Student: The target is a blue (type 1) copper domain-containing protein from Chloroflexota, and the binder is a nanobody, numbered sequentially along its chain.

Target: MFVFKKMYAGLIAVGLLLTACGGQTAAKVENVTITLTEFGVKSSVTDFKVGIPYRFNVTNNGSIAHEIMLMPPLTEDAIGMGMDTGALDEMALAMIEADELTPGATKSFDYTFNETAPAGTLEFACHIPGHYEAGMNLPITVK

Starting design: DVQLQASGGGSVQAGGSLRLSCVASQNVSSFILLGWYRQVPGSQRERVALIIDDVIDYAGSVEGRFTISRDNAKNSIYLQMNNLKPEDSAVYYCRAIDYRDYWGQGTQVTVSS

A model of the two together, with the target as the first chain:
Amino acid sequence: MFVFKKMYAGLIAVGLLLTACGGQTAAKVENVTITLTEFGVKSSVTDFKVGIPYRFNVTNNGSIAHEIMLMPPLTEDAIGMGMDTGALDEMALAMIEADELTPGATKSFDYTFNETAPAGTLEFACHIPGHYEAGMNLPITVK
Amino acid sequence: DVQLQASGGGSVQAGGSLRLSCVASQNVSSFILLGWYRQVPGSQRERVALIIDDVIDYAGSVEGRFTISRDNAKNSIYLQMNNLKPEDSAVYYCRAIDYRDYWGQGTQVTVSS
């Protein structure tokens, strides 16, 4: 069963000027390495900047499938309501689903942050039942 | 409404062994997460050993010395603690999750040097 696909946030502002110097410079993509284990998320970068195009290269070094979701932390009320993966997918700003992150898999997605995110407001997480509760999340900031 | 009853704590000399038990009032095979945490006064509870969807996860400080197991017939999980060290002294709590989060009352482990 498939549910979702990657989202792009890569924006290239194209201004068409009537002059010869209207060329665009492609934004430099910054690579980020994310590693998943049982039960943790590690990243080469946790302090991001607005407007920088990032390429997140996610590797599952674990022995079971995992997912990665870029989203706000769950509240206690949301955790207590059960783990509806469809509802969680709708909250995610970006994600790679568990069927793409089987043991040993590497998958990538591109993402550009459009807004700041103070500490405590955004994280990478696995929301497979039990995994988040075991601490499978990584807080991040965006300036 | 799930009840978790932890037992088996006590005082032991360094290098000794203890076995902790946690009995659930319901079928332990239905929980997604089962395991043990510990807490030293003034600190947060820390993970010791977990069974999550049949994957066993140990804290690095206890790996090779502690063994978690489950007995579905007795609705119990166990923590066999070998080669105990003074830094293992803590209150040990069992935890169970089925999408609700349950904690036992804890059992004290004291390891003297």

How does the nanobody sit?

Tutor: Every structure and binding outcome here is computed, not measured. The binder's CDR2 lies against target loops, with Ile52 on Phe39 and Gly130, Val55 on Glu38, Phe39 and Ile64, and Asp57 on Phe39. Its Leu50 and, from CDR1, Leu33 meet Ala134 in a target helix, while Ile32 touches the target's Pro129. In CDR3, Ile97 rests against the target's Glu133, and Arg95 hydrogen-bonds to that residue's backbone.

Student: Does I32V+Y99I improve complementarity at the interface?

Tutor: Yes, predicted binding improves. Val32 keeps the contact with the target's Pro129. In CDR3, Tyr99 only grazes the target's Ile79, Gly80 and Gly82, whereas Ile99 settles against Met83, a plausible hydrophobic partner. The binder's Ile52 also reaches Ala134 and its Asp53 hydrogen-bonds to His131, though Arg95 loses its backbone bond. Neither mutation can be credited alone, and both carry forward in the running best.

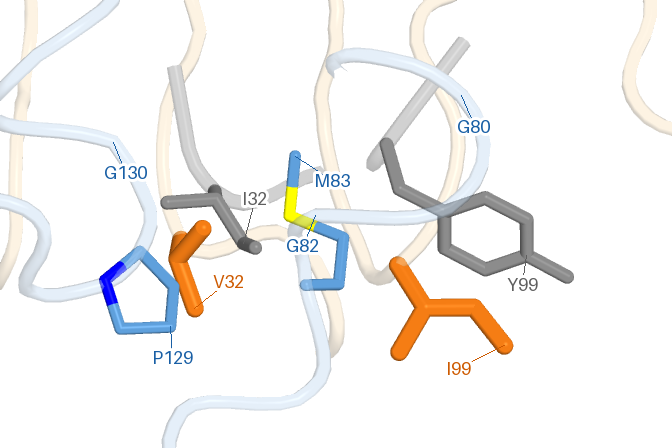
I32V+Y99I near the target's Pro129 and Met83, with old side chains in gray, new ones in orange and target residues in blue. The close-ups each come from a single predicted structure, whose polar contacts are dashed; only those that persist from model to model count as bonds in the text.

Student: Suppose V55S were introduced. What would happen to binding?

Tutor: It would probably weaken. Val55 covers the target's Glu38, Phe39 and Ile64, and with serine the binder cannot be placed reliably. In this arrangement, the valine's nonpolar bulk may be needed.

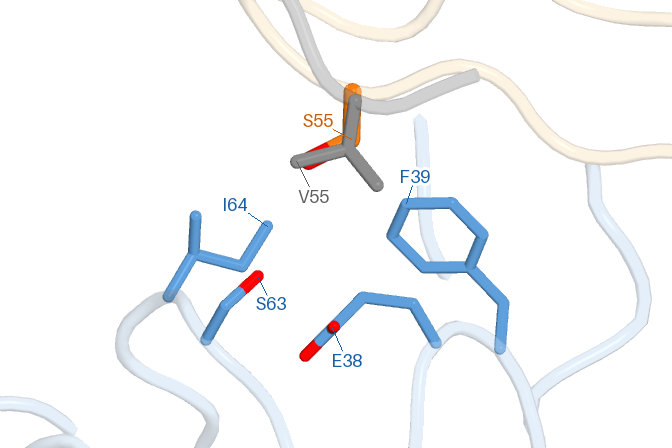
V55S with the target's Glu38, Phe39, Ser63 and Ile64.

Student: Is the D53N design a stronger binder than the running best, or a weaker one?

Tutor: A weaker one, by prediction. Asp53 in CDR2 hydrogen-bonds to the target's His131, and the asparagine design has no dependable placement. The two side chains are similar in size, so the charge may matter here.

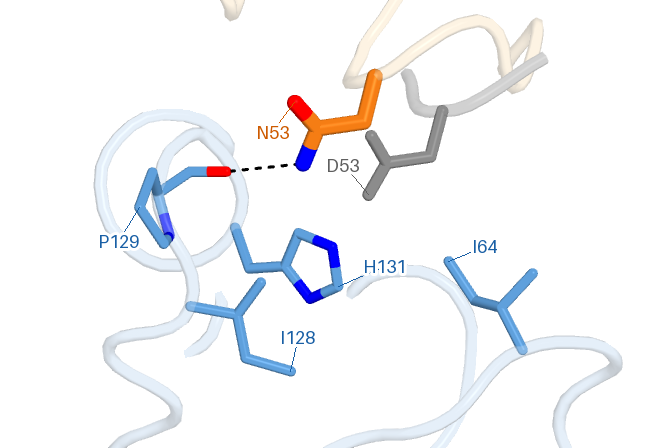
D53N near the target's Ile64 and His131.

Student: Does D53I disrupt association with the target?

Tutor: Yes, modelled association is severely disrupted, and the binder's position is uncertain. Isoleucine lacks both the charge and any side-chain means of hydrogen bonding to the target's His131, which could explain why it fares so poorly.

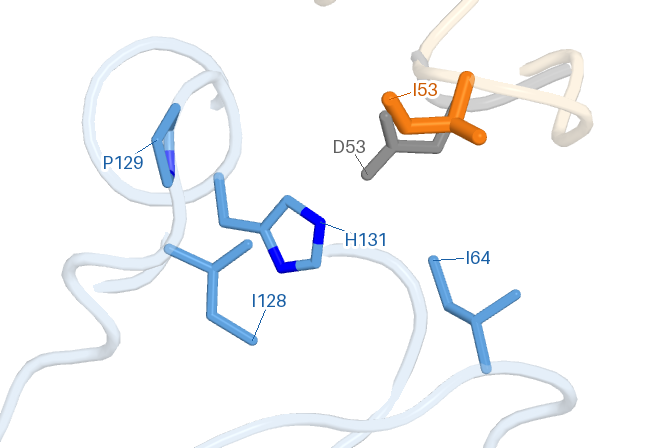
D53I laid onto the earlier design's pose, near the target's Ile64 and His131.

Student: Tell me what L33I does to affinity.

Tutor: It lowers predicted affinity sharply. Leu33 in CDR1 now lies against the target's Gly130, and isoleucine yields no trustworthy arrangement. It is just as hydrophobic but branches closer to the backbone, so shape is the likely problem.

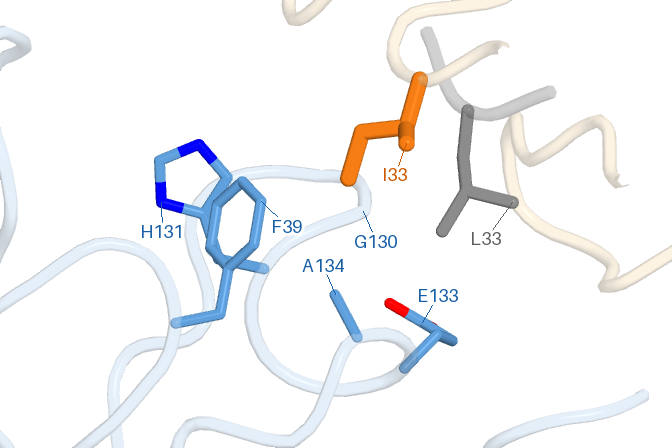
L33I with the target's Gly130, Glu133 and Ala134.

Student: Does I52L improve complementarity?

Tutor: Yes, predicted binding improves greatly, and the binder shifts. Ile52 touches the target's Phe39, Gly130 and Ala134. Leu52 leaves Gly130, keeps the others and adds Glu38, Ile64 and His131, so branching farther out seems to let it nestle between the loops and helix.

The binder's Leu50 gains Phe39, Asp53 gains Ile64 and Ile97 gains Gly130. Its Val32 leaves Pro129, Leu33 leaves Gly130, and Asp53 gives up the His131 hydrogen bond, which is evidently dispensable in this pose. I52L joins the running best.

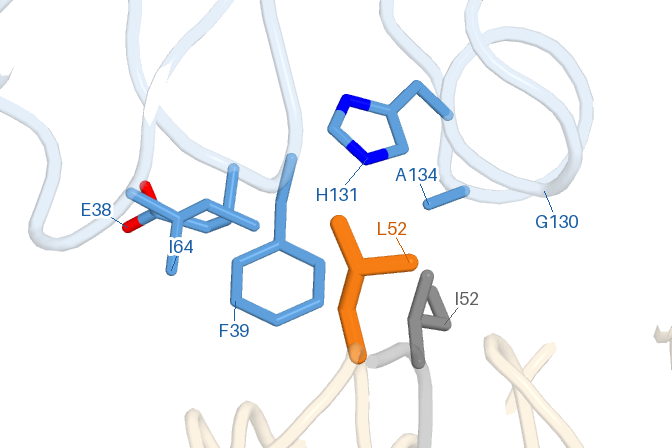
I52L among the target's Glu38, Phe39, Ile64, Gly130, His131 and Ala134.

Student: Suppose L52H+I97L were introduced. What would happen?

Tutor: Binding would probably weaken a great deal, and no convincing complex emerges. Histidine puts a polar ring where Leu52 meets the target's Phe39 and Ile64, while Leu97 reshapes the side chain facing Gly130 and Glu133. Either mutation, or both, could be responsible.

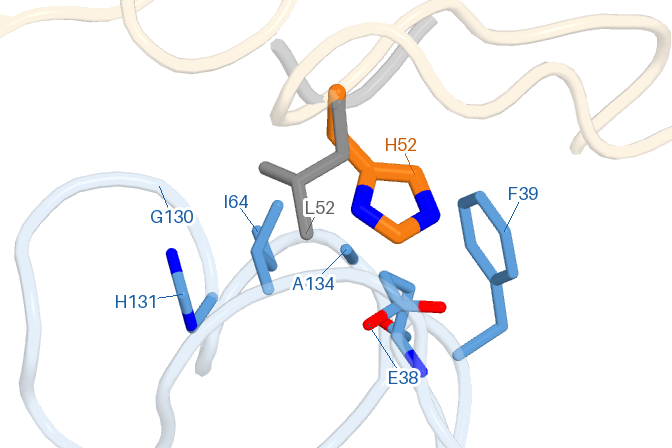
L52H laid onto the earlier design's pose, near the target's Phe39, Ile64 and His131.

Student: Is L50I+D98Q stronger or weaker than the running best?

Tutor: Much weaker, in the prediction. Ile50 touches the target's Phe39 and Ala134 just as leucine does, and Gln98 in CDR3, like aspartate, only brushes Pro129. The contacts do not explain the loss, and the mutations' effects cannot be separated.

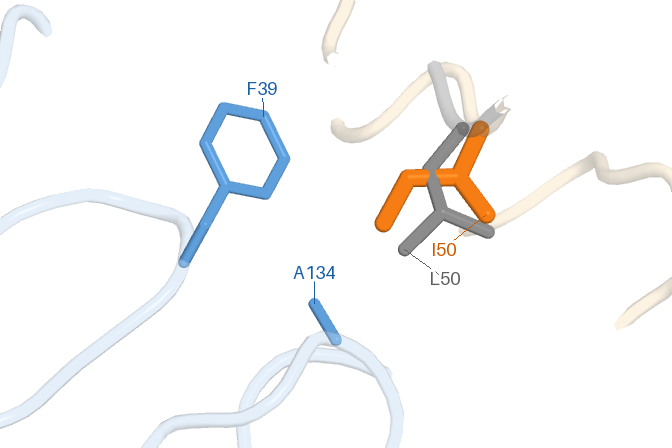
L50I with the target's Phe39 and Ala134.

Student: Does R95K disrupt association?

Tutor: Yes, predicted association weakens. Arg95 lies against the target's Glu133, which lysine scarcely reaches. Both are positive, so arginine's length and broad tip probably offer something that charge alone does not.

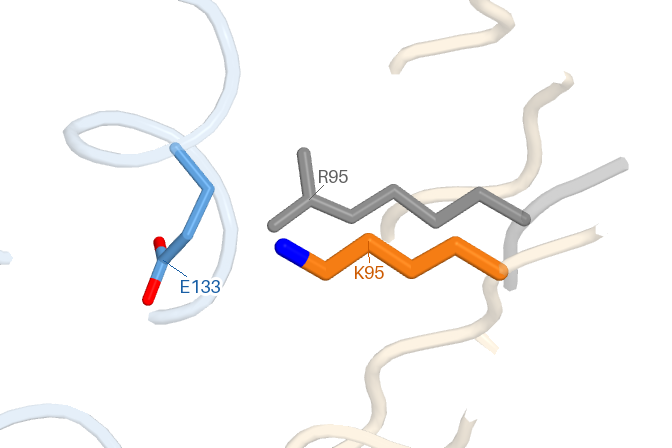
R95K beside the target's Glu133.

Student: Tell me what V55S does to affinity in the current running best.

Tutor: It raises predicted affinity. Val55 now touches the target's Glu38 and Phe39, but no longer Ile64. Serine keeps those contacts and adds hydrogen bonds to Glu38 and Ser63. The earlier V55S design differs only in having Ile52, so the shift that comes with Leu52 probably brings the hydroxyl within reach of these partners. The running best takes on V55S.

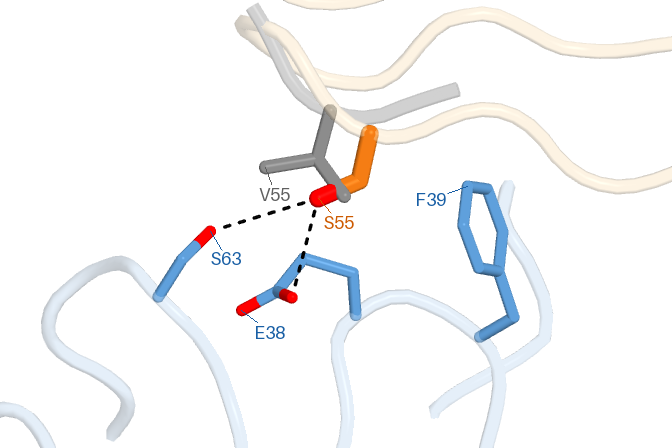
V55S with the target's Glu38, Phe39 and Ser63.

Student: Does L50A improve complementarity?

Tutor: No, predicted binding worsens. Leu50 spans the target's Phe39 and Ala134, while alanine only skims Phe39. A lone methyl group seems too short to fill that nonpolar space.

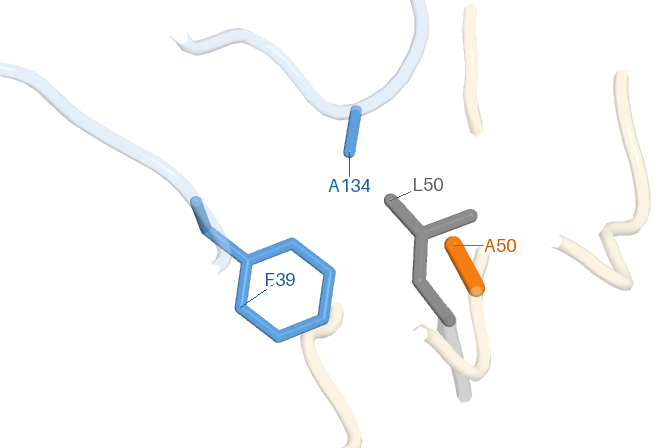
L50A with the target's Phe39 and Ala134.

Student: Suppose L52W were introduced. What then?

Tutor: Binding would probably be far weaker, and the binder has no reliable position. Leu52 fits among the target's Glu38, Phe39, Ile64, His131 and Ala134. Tryptophan is hydrophobic too, but its rigid double ring is probably too large for that space.

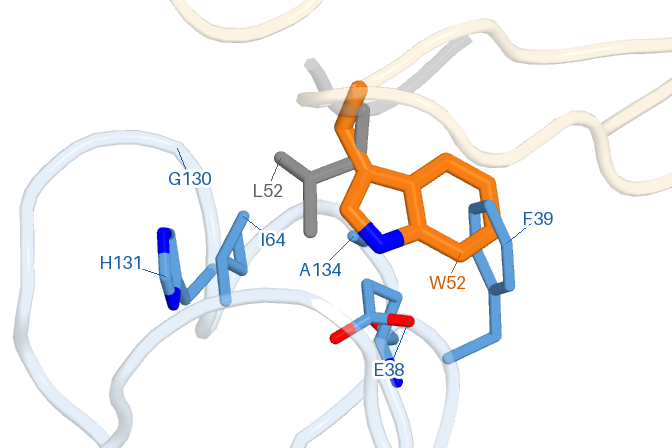
L52W laid onto the earlier design's pose, near the target's Phe39, Ile64 and Ala134.

Student: Which describes S55T better, stronger or weaker than the running best?

Tutor: Weaker, by a large predicted margin. Threonine still touches the target's Glu38 and Phe39 but loses serine's hydrogen bonds to Glu38 and Ser63. The binder's Leu52 also leaves Ile64, and its Ile97 leaves Gly130. The extra methyl may misdirect the hydroxyl and unsettle the wider fit.

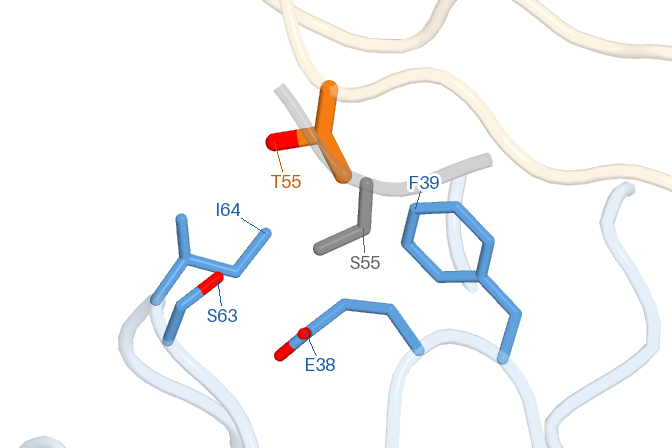
S55T with the target's Glu38, Phe39, Ser63 and Ile64.

Student: Does L33V disrupt association?

Tutor: Yes, severely, according to the prediction. Leu33 now rests against the target's Glu133. Valine touches Gly130 instead, and the binder's Leu52 loses Ala134. Like isoleucine, valine branches next to the backbone, a shape this position appears to tolerate poorly.

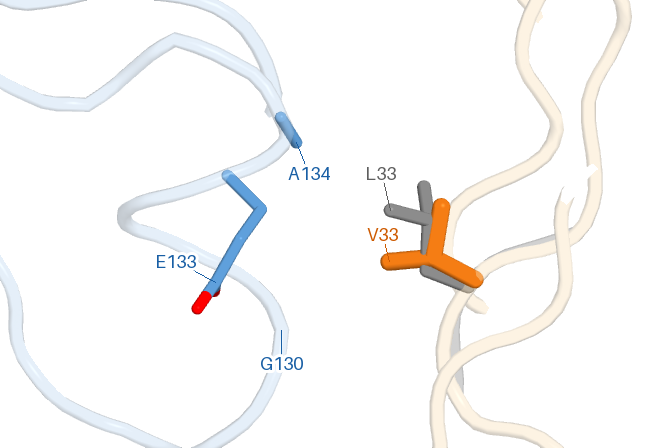
L33V with the target's Gly130, Glu133 and Ala134.

Student: Tell me what L50A+R95L does to affinity.

Tutor: It lowers predicted affinity steeply. Ala50 again loses the target's Ala134 and hardly reaches Phe39, while Leu95 still touches Glu133 but has no charge to complement it. The binder's Leu33 gains Gly130, its Arg47 gains Ala134, and its Tyr37 hydrogen-bonds to the Glu133 backbone, yet Ser55 loses its hydrogen bonds. L50A alone costs less, suggesting that R95L adds to the damage.

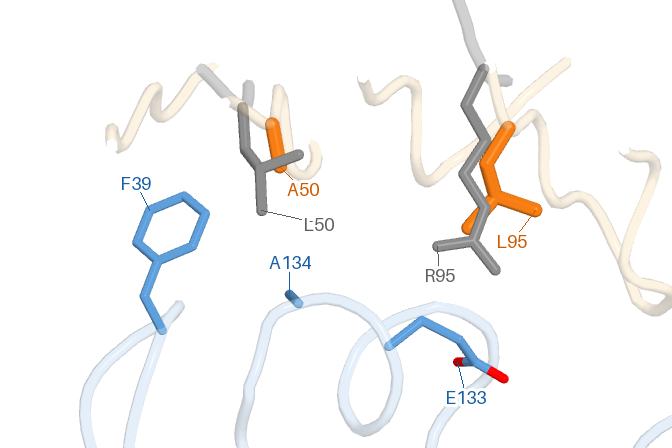
L50A+R95L with the target's Phe39, Glu133 and Ala134.

Student: Does I97Y improve complementarity?

Tutor: No, predicted binding worsens. Tyrosine keeps isoleucine's contacts with the target's Gly130 and Glu133, adds Pro129 and hydrogen-bonds to Glu133. The binder's Arg95 regains its backbone bond, and Leu52 picks up Gly130. However, Leu52 and Asp53 both lose the target's Ile64, so gains at CDR3 may come at the expense of CDR2.

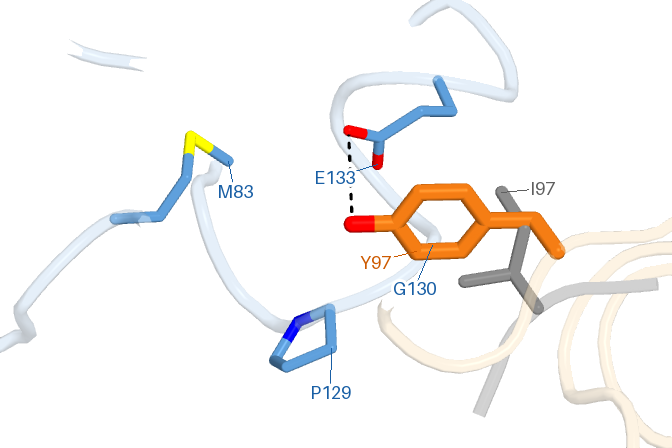
I97Y near the target's Pro129, Gly130 and Glu133.

Student: Suppose I97A were introduced. What would happen to binding?

Tutor: It would probably weaken greatly. Alanine gives up the target's Gly130 and Glu133 and only grazes Phe39. The binder shifts, and its Leu52 again loses Ile64. Isoleucine may act as a prop of suitable size, with alanine too small and tyrosine too large.

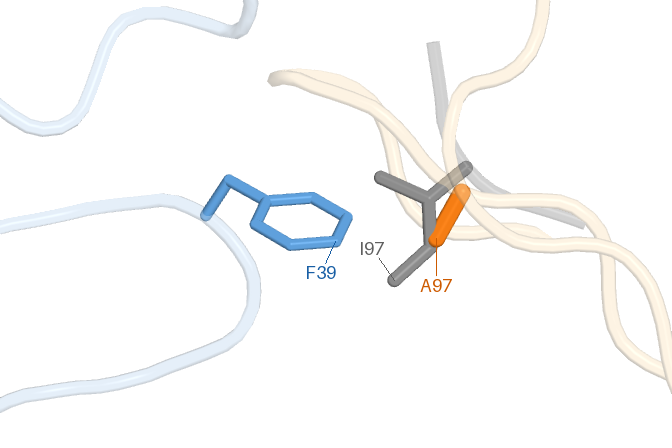
I97A near the target's Phe39, with the old binder laid onto the new pose.

Student: Which design is best overall?

Tutor: The one carrying I32V+I52L+V55S+Y99I. It is predicted to bind far better than the starting design, and its interface is modelled with confidence.

Final design: DVQLQASGGGSVQAGGSLRLSCVASQNVSSFVLLGWYRQVPGSQRERVALILDDSIDYAGSVEGRFTISRDNAKNSIYLQMNNLKPEDSAVYYCRAIDIRDYWGQGTQVTVSS

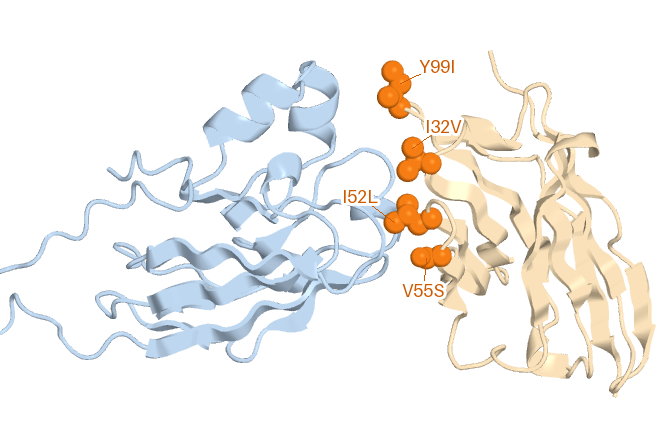
The whole final complex, with the target in pale blue, the binder in pale orange and side chains that differ from the start as orange spheres.

Student: What does this target want from a binder?

Tutor: The predictions favor closely fitted hydrophobic side chains with a few well-placed polar ones. At the center, the binder's Leu52 sits among the target's Glu38, Phe39, Ile64, His131 and Ala134. Leu50 bridges Phe39 and Ala134, with Asp53 against Ile64 and Asp57 against Phe39. At binder position 55, a small serine can hydrogen-bond to the target's Glu38 and Ser63, but it is favored only alongside Leu52.

Around the target's Glu133, the predictions favor the binder's Leu33, the long, positive Arg95 and the medium-sized Ile97, which also covers Gly130. Val32 and Ile99 are supported only as a pair, and neither is a main contact in the final pose.

They disfavor branching next to the backbone at binder positions 33, 52 and 55, tryptophan at 52, tyrosine at 97, alanine at 50 or 97, and lysine at 95. Replacing Asp53 also fares poorly, though that evidence comes from the earlier pose. Extra contacts are not enough to favor a design when they draw CDR2 away from the target's Ile64 or cost Ser55 its hydrogen bonds.